The target is a DUF1971 domain-containing protein from the bacterium Endozoicomonas, and the sequence used here may be just one domain of it.

Target sequence: MNTLPEHVSAYKKTKLFTSECCPAAFIKEHSTAEGVWGVLHITKGGLVFCDDETGEDTSLTEGEQAVIAPAMRHHLKLEGYAEFFVEFYR

The binder is an antibody Fv, made of the variable domains of a heavy chain (HC) and a light chain (LC).

Starting design: VH: QVQLVQSGAEVKKPGASVKVSCKASGYTITEYDMSWVRQAPGQGLEWMGWILLEFEMISYNQKLQGRVTMTTDTSTSTAYMELRSLRSDDTAVYYCARDLDDPSGALGYWGQGTLVTVSS VL: DIVMTQSPDSLAVSLGERATINCKSSQSLYFSNFKKNYLTWYQQKPGQPPKLLIYWASTRASGVPDRFSGSGSGTDFTLTISSLQAEDVAVYYCQSNKLSPSTFGQGTKLEIK

In silico complex, binder last:
Amino acid sequence: MNTLPEHVSAYKKTKLFTSECCPAAFIKEHSTAEGVWGVLHITKGGLVFCDDETGEDTSLTEGEQAVIAPAMRHHLKLEGYAEFFVEFYR
Amino acid sequence: QVQLVQSGAEVKKPGASVKVSCKASGYTITEYDMSWVRQAPGQGLEWMGWILLEFEMISYNQKLQGRVTMTTDTSTSTAYMELRSLRSDDTAVYYCARDLDDPSGALGYWGQGTLVTVSS
Amino acid sequence: DIVMTQSPDSLAVSLGERATINCKSSQSLYFSNFKKNYLTWYQQKPGQPPKLLIYWASTRASGVPDRFSGSGSGTDFTLTISSLQAEDVAVYYCQSNKLSPSTFGQGTKLEIK
Repeated sequence: MNTLPEHVSAYKKTKLFTSECCPAAFIKEHSTAEGVWGVLHITKGGLVFCDDETGEDTSLTEGEQAVIAPAMRHHLKLEGYAEFFVEFYR
Repeated sequence: QVQLVQSGAEVKKPGASVKVSCKASGYTITEYDMSWVRQAPGQGLEWMGWILLEFEMISYNQKLQGRVTMTTDTSTSTAYMELRSLRSDDTAVYYCARDLDDPSGALGYWGQGTLVTVSS
Repeated sequence: DIVMTQSPDSLAVSLGERATINCKSSQSLYFSNFKKNYLTWYQQKPGQPPKLLIYWASTRASGVPDRFSGSGSGTDFTLTISSLQAEDVAVYYCQSNKLSPSTFGQGTKLEIK
């Protein structure tokens, strides 16, 4: 799992999404924009964070998070109910 | 009215780069996926990638081997697609396209296309 | 990658008759969270960009005439034109939007018999 470097600062966060109402982009392989870090926050339920670089899947539940490095290809698996948002740093 | 107006035709030599512009009007460019699709003469459609800056998302077709960069200038409402290290088989019409307000990924709005010819 | 295979490659149909174009995907396009299939149909006339016809396998896009319909699920999909009109002469493409890369079928050329 990646860690957020000390030199970046938060500048944007998304609204709260649910596994039943979110952009389909989350479930397709994608990366953050150039130079942008993301922190995925799970606020309810759970989902699977899929690292498309390594093929490793990580189950995340309420209160857990994943750090998304710039250019890191990934997607989410929405197997059950989840609530989540993303915070962006640069 | 949503409109996507692309830059004019280009002729390039192998090894050069091309940057195609797509000026968007009638909506806020960062709020919807902008996709790029190309079509070689007499051939079918090939997806190149999409960008959705509202959520800082980008996806590229890995078959392009990292030769493509998609950017957006929000001050001019203009999307750009740059293809580097051009080969003769990159000769195609390049389209920008915007999705519907719907998670299907369906491309509801298309630019007029930009012919890029790569020849020695 | 999901491979999209259309059949036939070309088709000639008399005015007013039914035209049927098939599209098969190498993997299921069904997404259980939305209970929908990631299958889209486009029409492309010579010298023009593609035009959206059908999304979610069966939902007609705004402004598309009733004679166009989409059906199917999983890996097998069909575009039907119930009563062919002269302006329907075009190449038709299916597209998968389930995985990256998004992929298109090879196209089906529709002509008047």

The site on the target centres on a short helix, A24 to I27, with its flanking loops and the strand segments Y11 to K12 and H30 to T32. It extends to V36, R73, L78 and F88. Binder residues always carry HC or LC here, and unprefixed residues are the target's. Numbering is sequential along each chain and follows no antibody scheme.

All structures and outcomes here are a structural model's predictions, unverified by measurement. Each trial makes one or more replacements in the current lead, the best design up to that point, and is compared with it.

How would you characterise the effect of HC E56H with LC S100Y on binding?

It is predicted to be very unfavourable. In the starting design, HC E56 in CDR-H2 forms a salt bridge with K12, hydrogen-bonds to Y11, lies against V36 and F88, and pairs its backbone with that of A33. LC S100 in CDR-L3 rests against E29. The variant cannot be placed reliably on the target, so its contacts are unknown. Losing the charge or crowding in a ring could each do harm, and this trial cannot separate the replacements.

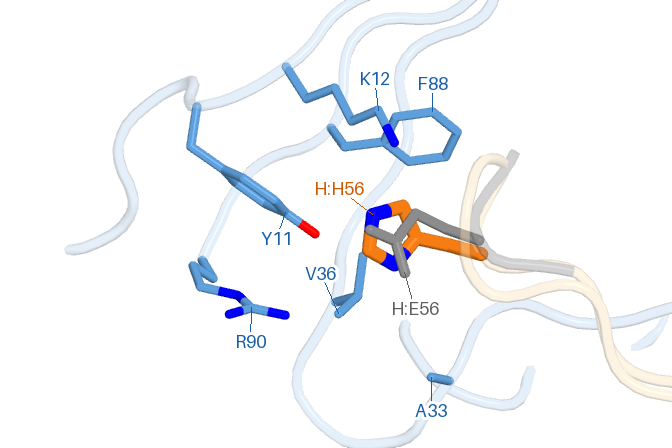
HC E56H beside Y11, K12, A33, V36 and F88, with the old side chain in gray, the new one in orange and the target's residues in blue. In every panel, a dashed line is a polar contact in that particular model; the text counts only contacts that most of the models share.

Does HC E56D alone leave the design binding better or worse than the current lead?

Far worse, by prediction. Aspartate keeps the negative charge but is one methylene shorter, and again no dependable binding arrangement emerges. Glutamate's length may be what lets it reach Y11 and K12 while lying against V36 and F88.

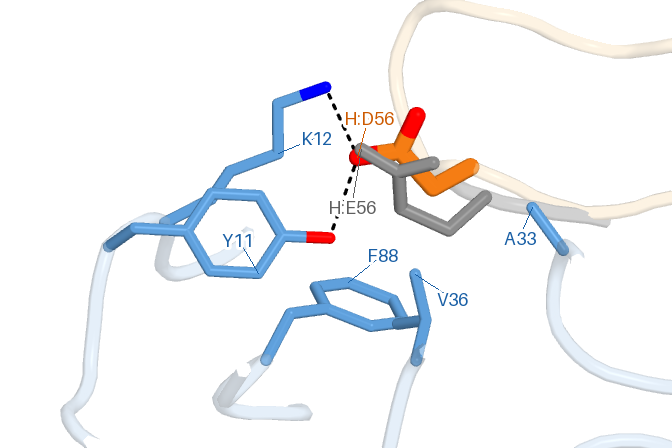
HC E56D with the target's Y11, K12, A33, V36 and F88.

A basic question, perhaps, but what does LC N33D do to affinity?

It sharply reduces predicted affinity. LC N33 in CDR-L1 sits against L78 and hydrogen-bonds to its backbone, whereas the variant's position on the target is uncertain. Aspartate has nearly the same shape, but it trades a hydrogen-bond donor for a negative charge, probably a poor match for backbone carbonyls and the nearby E79.

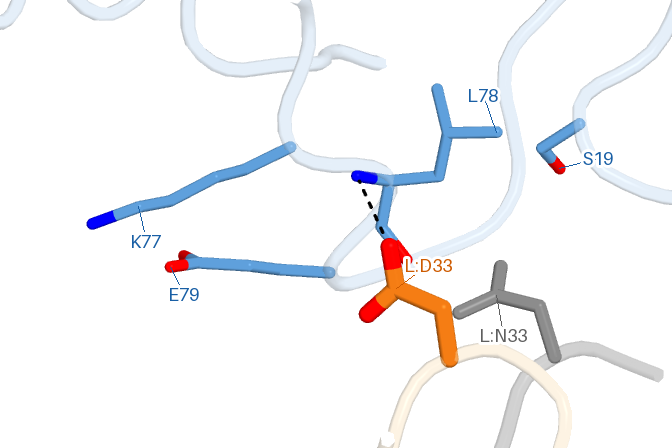
LC N33D with the target's S19, K77, L78 and E79.

Is the HC D33E variant affinity-enhancing, affinity-reducing or neutral?

It is modelled as strongly affinity-enhancing. HC D33 in CDR-H1 has no consistent contact with the target, but glutamate forms a salt bridge with K28. The extra methylene appears to bring the charge within reach of the lysine. Elsewhere, LC F34 gains contact with E20 and HC P103 leaves A24. This variant becomes the current lead.

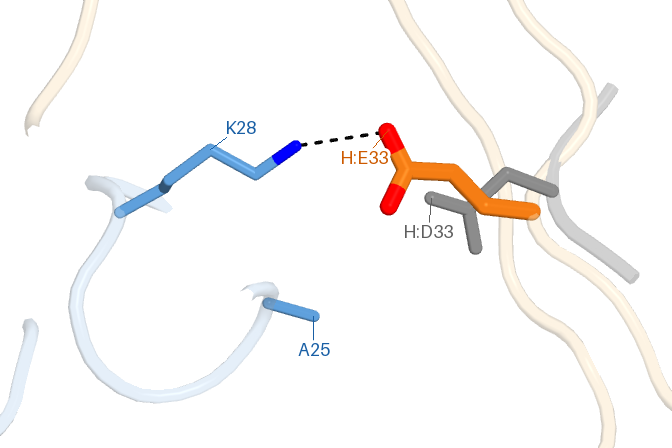
HC D33E with the target's A25 and K28.

With HC E33 in place, is HC E56D an upgrade for binding?

No, it is a large predicted downgrade. This time the contacts can be read. Aspartate keeps the salt bridge with K12, the hydrogen bond to Y11, the backbone pairing with A33 and the contact with F88, but it no longer fits snugly against K12 and V36. HC P103 returns to A24. Charge alone seems insufficient here, and a short side chain may hold its carboxylate too close to nonpolar surface.

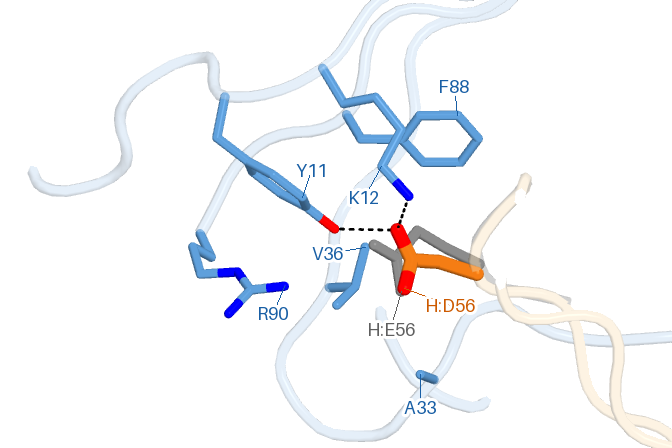
HC E56D with the target's Y11, K12, A33, V36, F88 and R90.

What is the binding outcome of HC W50Q with HC E54Q?

A reduction is predicted. Both positions are in CDR-H2. The broad ring of HC W50 covers A25, K28 and H30, and glutamine exchanges all that for a hydrogen bond to K28. LC N97 also bonds to K28, but the HC E33 salt bridge disappears, as does the pairing of HC E56 with A33. HC Q54 keeps the backbone hydrogen bond to K12. The contacts point toward the lost tryptophan, although neither replacement is tested alone.

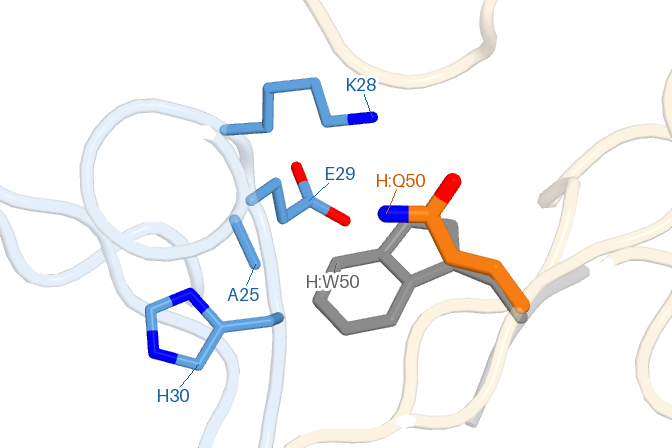
HC W50Q with the target's A25, K28, E29 and H30.

How does HC E56L affect binding?

Unfavourably, in the model. Leucine keeps the backbone pairing with A33 and nestles against A33 and F88, but it cannot make glutamate's polar bonds to Y11 and K12. The V36 contact goes too, along with the backbone hydrogen bond from HC L53 to K12. The loss is milder than with aspartate, which suggests that nonpolar contact meets part of this position's needs.

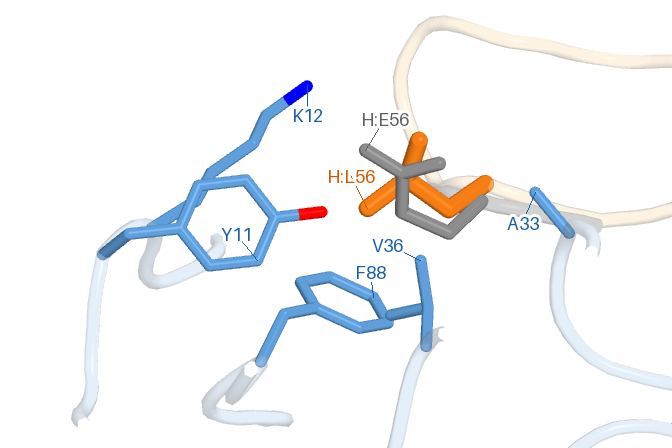
HC E56L with the target's Y11, K12, A33, V36 and F88.

Does HC F55G bind better or worse than the current lead?

It is expected to bind far worse. The ring of HC F55 in CDR-H2 lies against T14, F17 and P23, while glycine only grazes A33. The binder shifts, bringing HC L52 to P23, HC L53 to T14 and HC E33 to the backbone of A25. Meanwhile HC L53 and HC E54 lose their backbone bonds to K12, and HC E56 leaves V36. The ring probably anchors the loop, and glycine's flexibility may add to the damage.

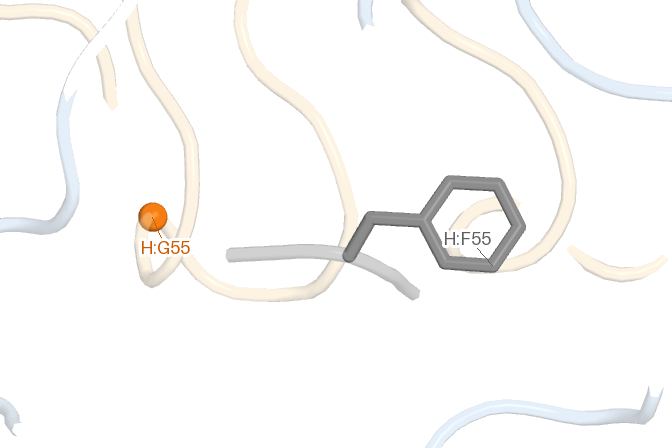
HC F55G, with the old binder laid onto the new pose and no target residue close enough to be drawn.

What do HC E33Q and LC N33Y together do to affinity?

They lower computed affinity a great deal. Glutamine has glutamate's length without its charge, and the salt bridge with K28 vanishes. In the current lead, LC N33 hydrogen-bonds to the backbones of L78 and G80. Tyrosine bonds to the backbone of S19 instead, while staying against S19 and L78. Among other rearrangements, HC W50 loses contact with K28 and LC Y38 gains it. The missing salt bridge is a plausible cause, but the bulky tyrosine may share the blame.

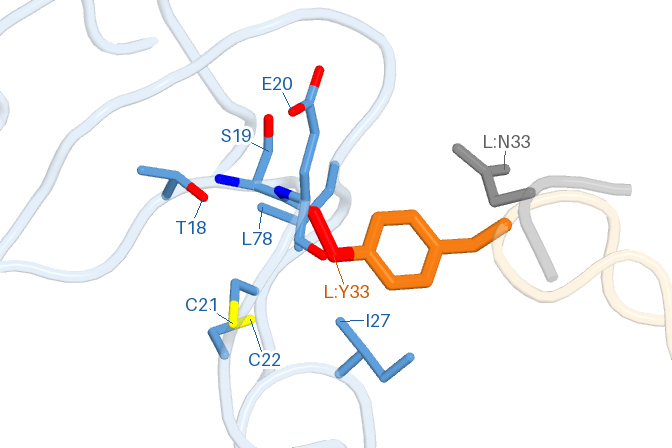
LC N33Y, with the old binder laid onto the new pose, near the target's S19, E20, C22, I27 and L78.

How would you classify HC G105E for affinity?

As affinity-enhancing, by prediction. HC G105 in CDR-H3 only brushes A24. Glutamate lies along A24 and K28 and forms its own salt bridge with K28, so that lysine now has an acidic partner in both CDR-H1 and CDR-H3. This apparently outweighs the loss of the LC N33 hydrogen bond to L78 and of the LC Y38 contact with I27. The replacement is carried forward in the current lead.

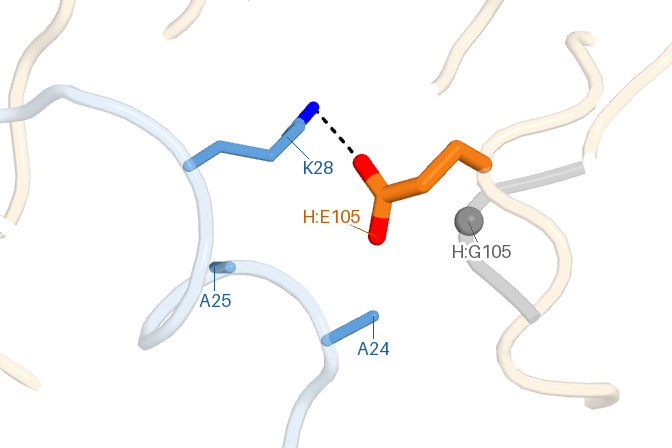
HC G105E with the target's A24, A25 and K28.

Is HC M57L with LC L39V an upgrade over the current lead?

No, it is a modelled downgrade. HC M57 in CDR-H2 spans A25, F26 and H30. Leucine keeps F26 and H30 but misses A25, while HC F55 picks up contact with F26. Methionine's longer, unbranched chain may follow this surface better. LC position 39 in CDR-L1 has no lasting target contact with either side chain, though an indirect effect cannot be excluded.

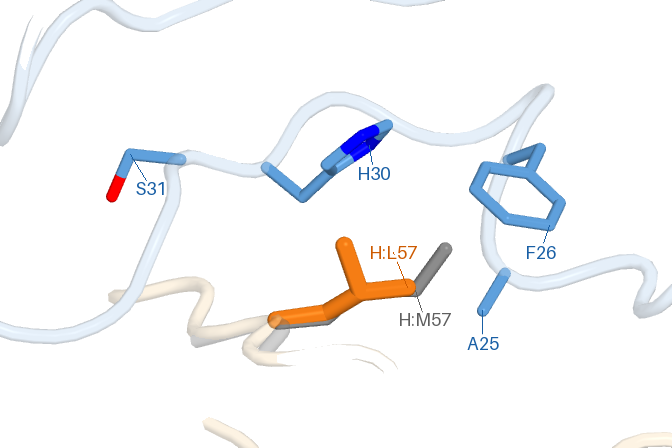
HC M57L with the target's A25, F26, H30 and S31.

What is the outcome for binding of HC M57Q?

A large predicted reduction. Like leucine, glutamine touches F26 and H30 and loses A25, and HC F55 again meets F26. Glutamine adds a hydrogen bond to H30, but HC E56 sits less closely against K12. The new bond probably cannot repay the cost of putting a polar amide on a mostly nonpolar patch.

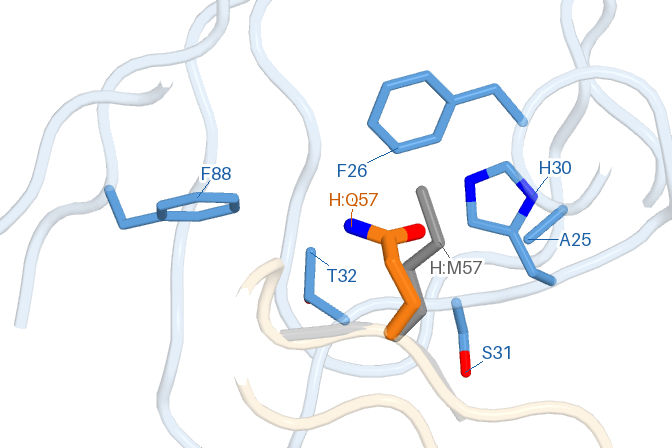
HC M57Q with the target's A25, F26, H30, S31, T32 and F88.

How would you describe the effect of HC E56T on binding?

Binding is expected to suffer. Threonine keeps the backbone pairing with A33 and fits against A33, V36 and F88, but it loses the bonds to Y11 and K12. Taken with aspartate and leucine, this suggests that the position needs both nonpolar contact and a charge held at the right distance.

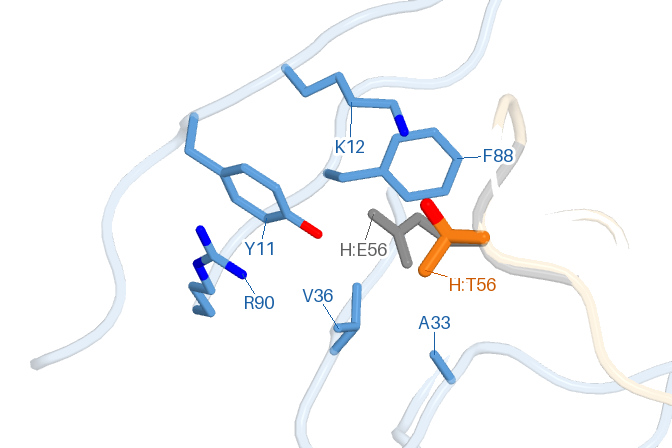
HC E56T with the target's Y11, K12, A33, V36, F88 and R90.

Do LC K98L and LC L99G together leave binding better or worse?

Better, according to the prediction. Both positions are in CDR-L3. LC K98 has only slight contact with K28, which carries the same charge, whereas leucine settles against A24, I27 and K28. LC position 99 has no regular target contact before or after, and LC N33 slips away from L78. Removing a repulsion and covering nonpolar surface would explain the gain, but glycine may also help by relaxing the loop. Both replacements join the current lead.

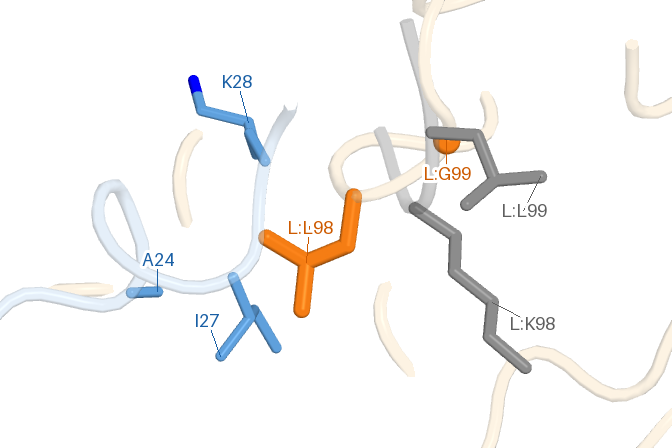
LC K98L and LC L99G with the target's A24, I27 and K28.

What happens to affinity with HC I58H and LC F34Y?

Predicted affinity falls. In CDR-H2, histidine keeps the backbone pairing of HC I58 with S31, but leans on S31 in place of A33. In CDR-L1, LC F34 lies against C22 and A24, while tyrosine touches E20 and hydrogen-bonds to the backbone of C22. LC N33 switches from S19 back to L78, and HC L53 loses its bond to K12. Each replacement gives up nonpolar contact for a more polar group, so either could be responsible.

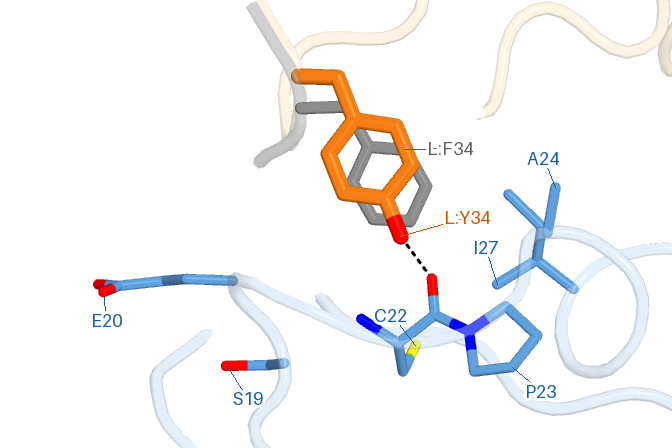
LC F34Y with the target's S19, E20, C22, P23, A24 and I27.

Does LC N33Q count as affinity-enhancing, affinity-reducing or neutral?

It is computed to be about neutral. In the current lead, LC N33 hydrogen-bonds to the backbone of S19, and glutamine exchanges that for contact with L78. The position seems to accept either uncharged amide without depending on one particular bond. The current lead keeps its asparagine.

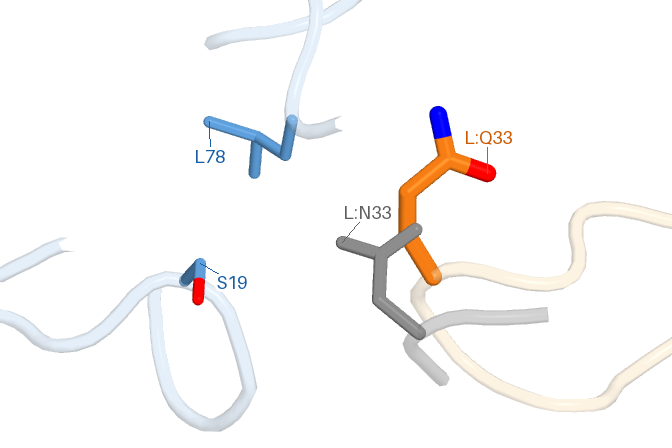
LC N33Q with the target's S19 and L78.

Is HC S59P with LC L98T an upgrade for binding?

No, the model makes it a steep downgrade. HC S59 in CDR-H2 hydrogen-bonds to the backbone of E29 and touches H30. Proline, which has no hydrogen-bond donor and constrains the backbone, does neither. Threonine gives up the contacts of LC L98 with A24 and I27 and scarcely reaches K28. The binder moves, gaining a salt bridge from HC E31 to K15 but losing the HC E33 and HC W50 contacts with K28 and the HC L53 bond to K12. The two replacements' shares of the loss cannot be separated.

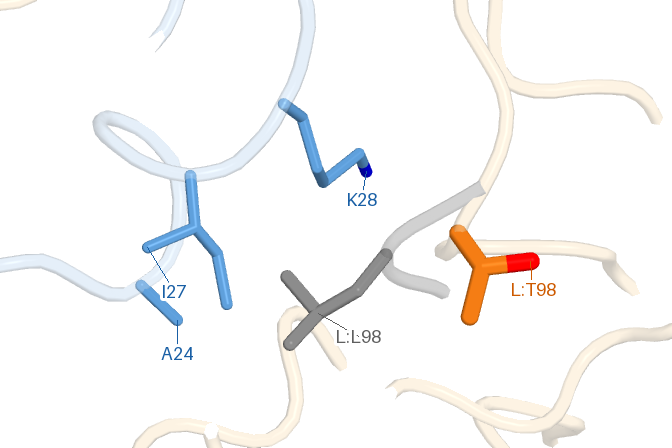
LC L98T with the target's A24, I27 and K28.

Which design is best overall?

It is the one carrying HC D33E, HC G105E, LC K98L and LC L99G. It is predicted to bind far better than the starting design, and its interface is modelled with confidence.

Final design: VH: QVQLVQSGAEVKKPGASVKVSCKASGYTITEYEMSWVRQAPGQGLEWMGWILLEFEMISYNQKLQGRVTMTTDTSTSTAYMELRSLRSDDTAVYYCARDLDDPSEALGYWGQGTLVTVSS VL: DIVMTQSPDSLAVSLGERATINCKSSQSLYFSNFKKNYLTWYQQKPGQPPKLLIYWASTRASGVPDRFSGSGSGTDFTLTISSLQAEDVAVYYCQSNLGSPSTFGQGTKLEIK

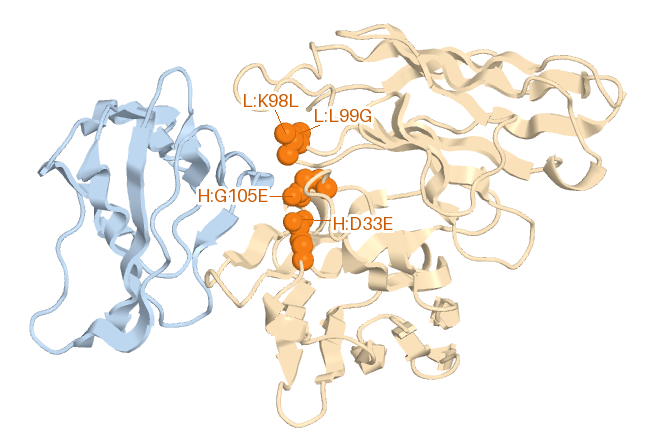
The whole final complex, with the target in pale blue, the binder in pale orange and the side chains that differ from the start as orange spheres.

What does this target want from a binder?

Around K28, the predictions favour long acidic side chains at HC 33 and HC 105, with tryptophan alongside at HC 50. They also favour leucine at LC 98 against A24 and I27, a gain seen only together with glycine at LC 99.

CDR-H2 carries much of the remaining interface. The predictions favour phenylalanine at HC 55 against T14, F17 and P23, glutamate at HC 56 to reach Y11 and K12 across V36 and F88, and methionine at HC 57 over A25, F26 and H30. Paired trials give weaker support for keeping isoleucine at HC 58, serine at HC 59 and phenylalanine at LC 34. LC 33 accepts asparagine or glutamine.

The predictions argue against shortening or neutralising HC E56, removing the HC F55 ring, placing an acid at LC 33, and giving up close nonpolar contact merely to gain a hydrogen bond.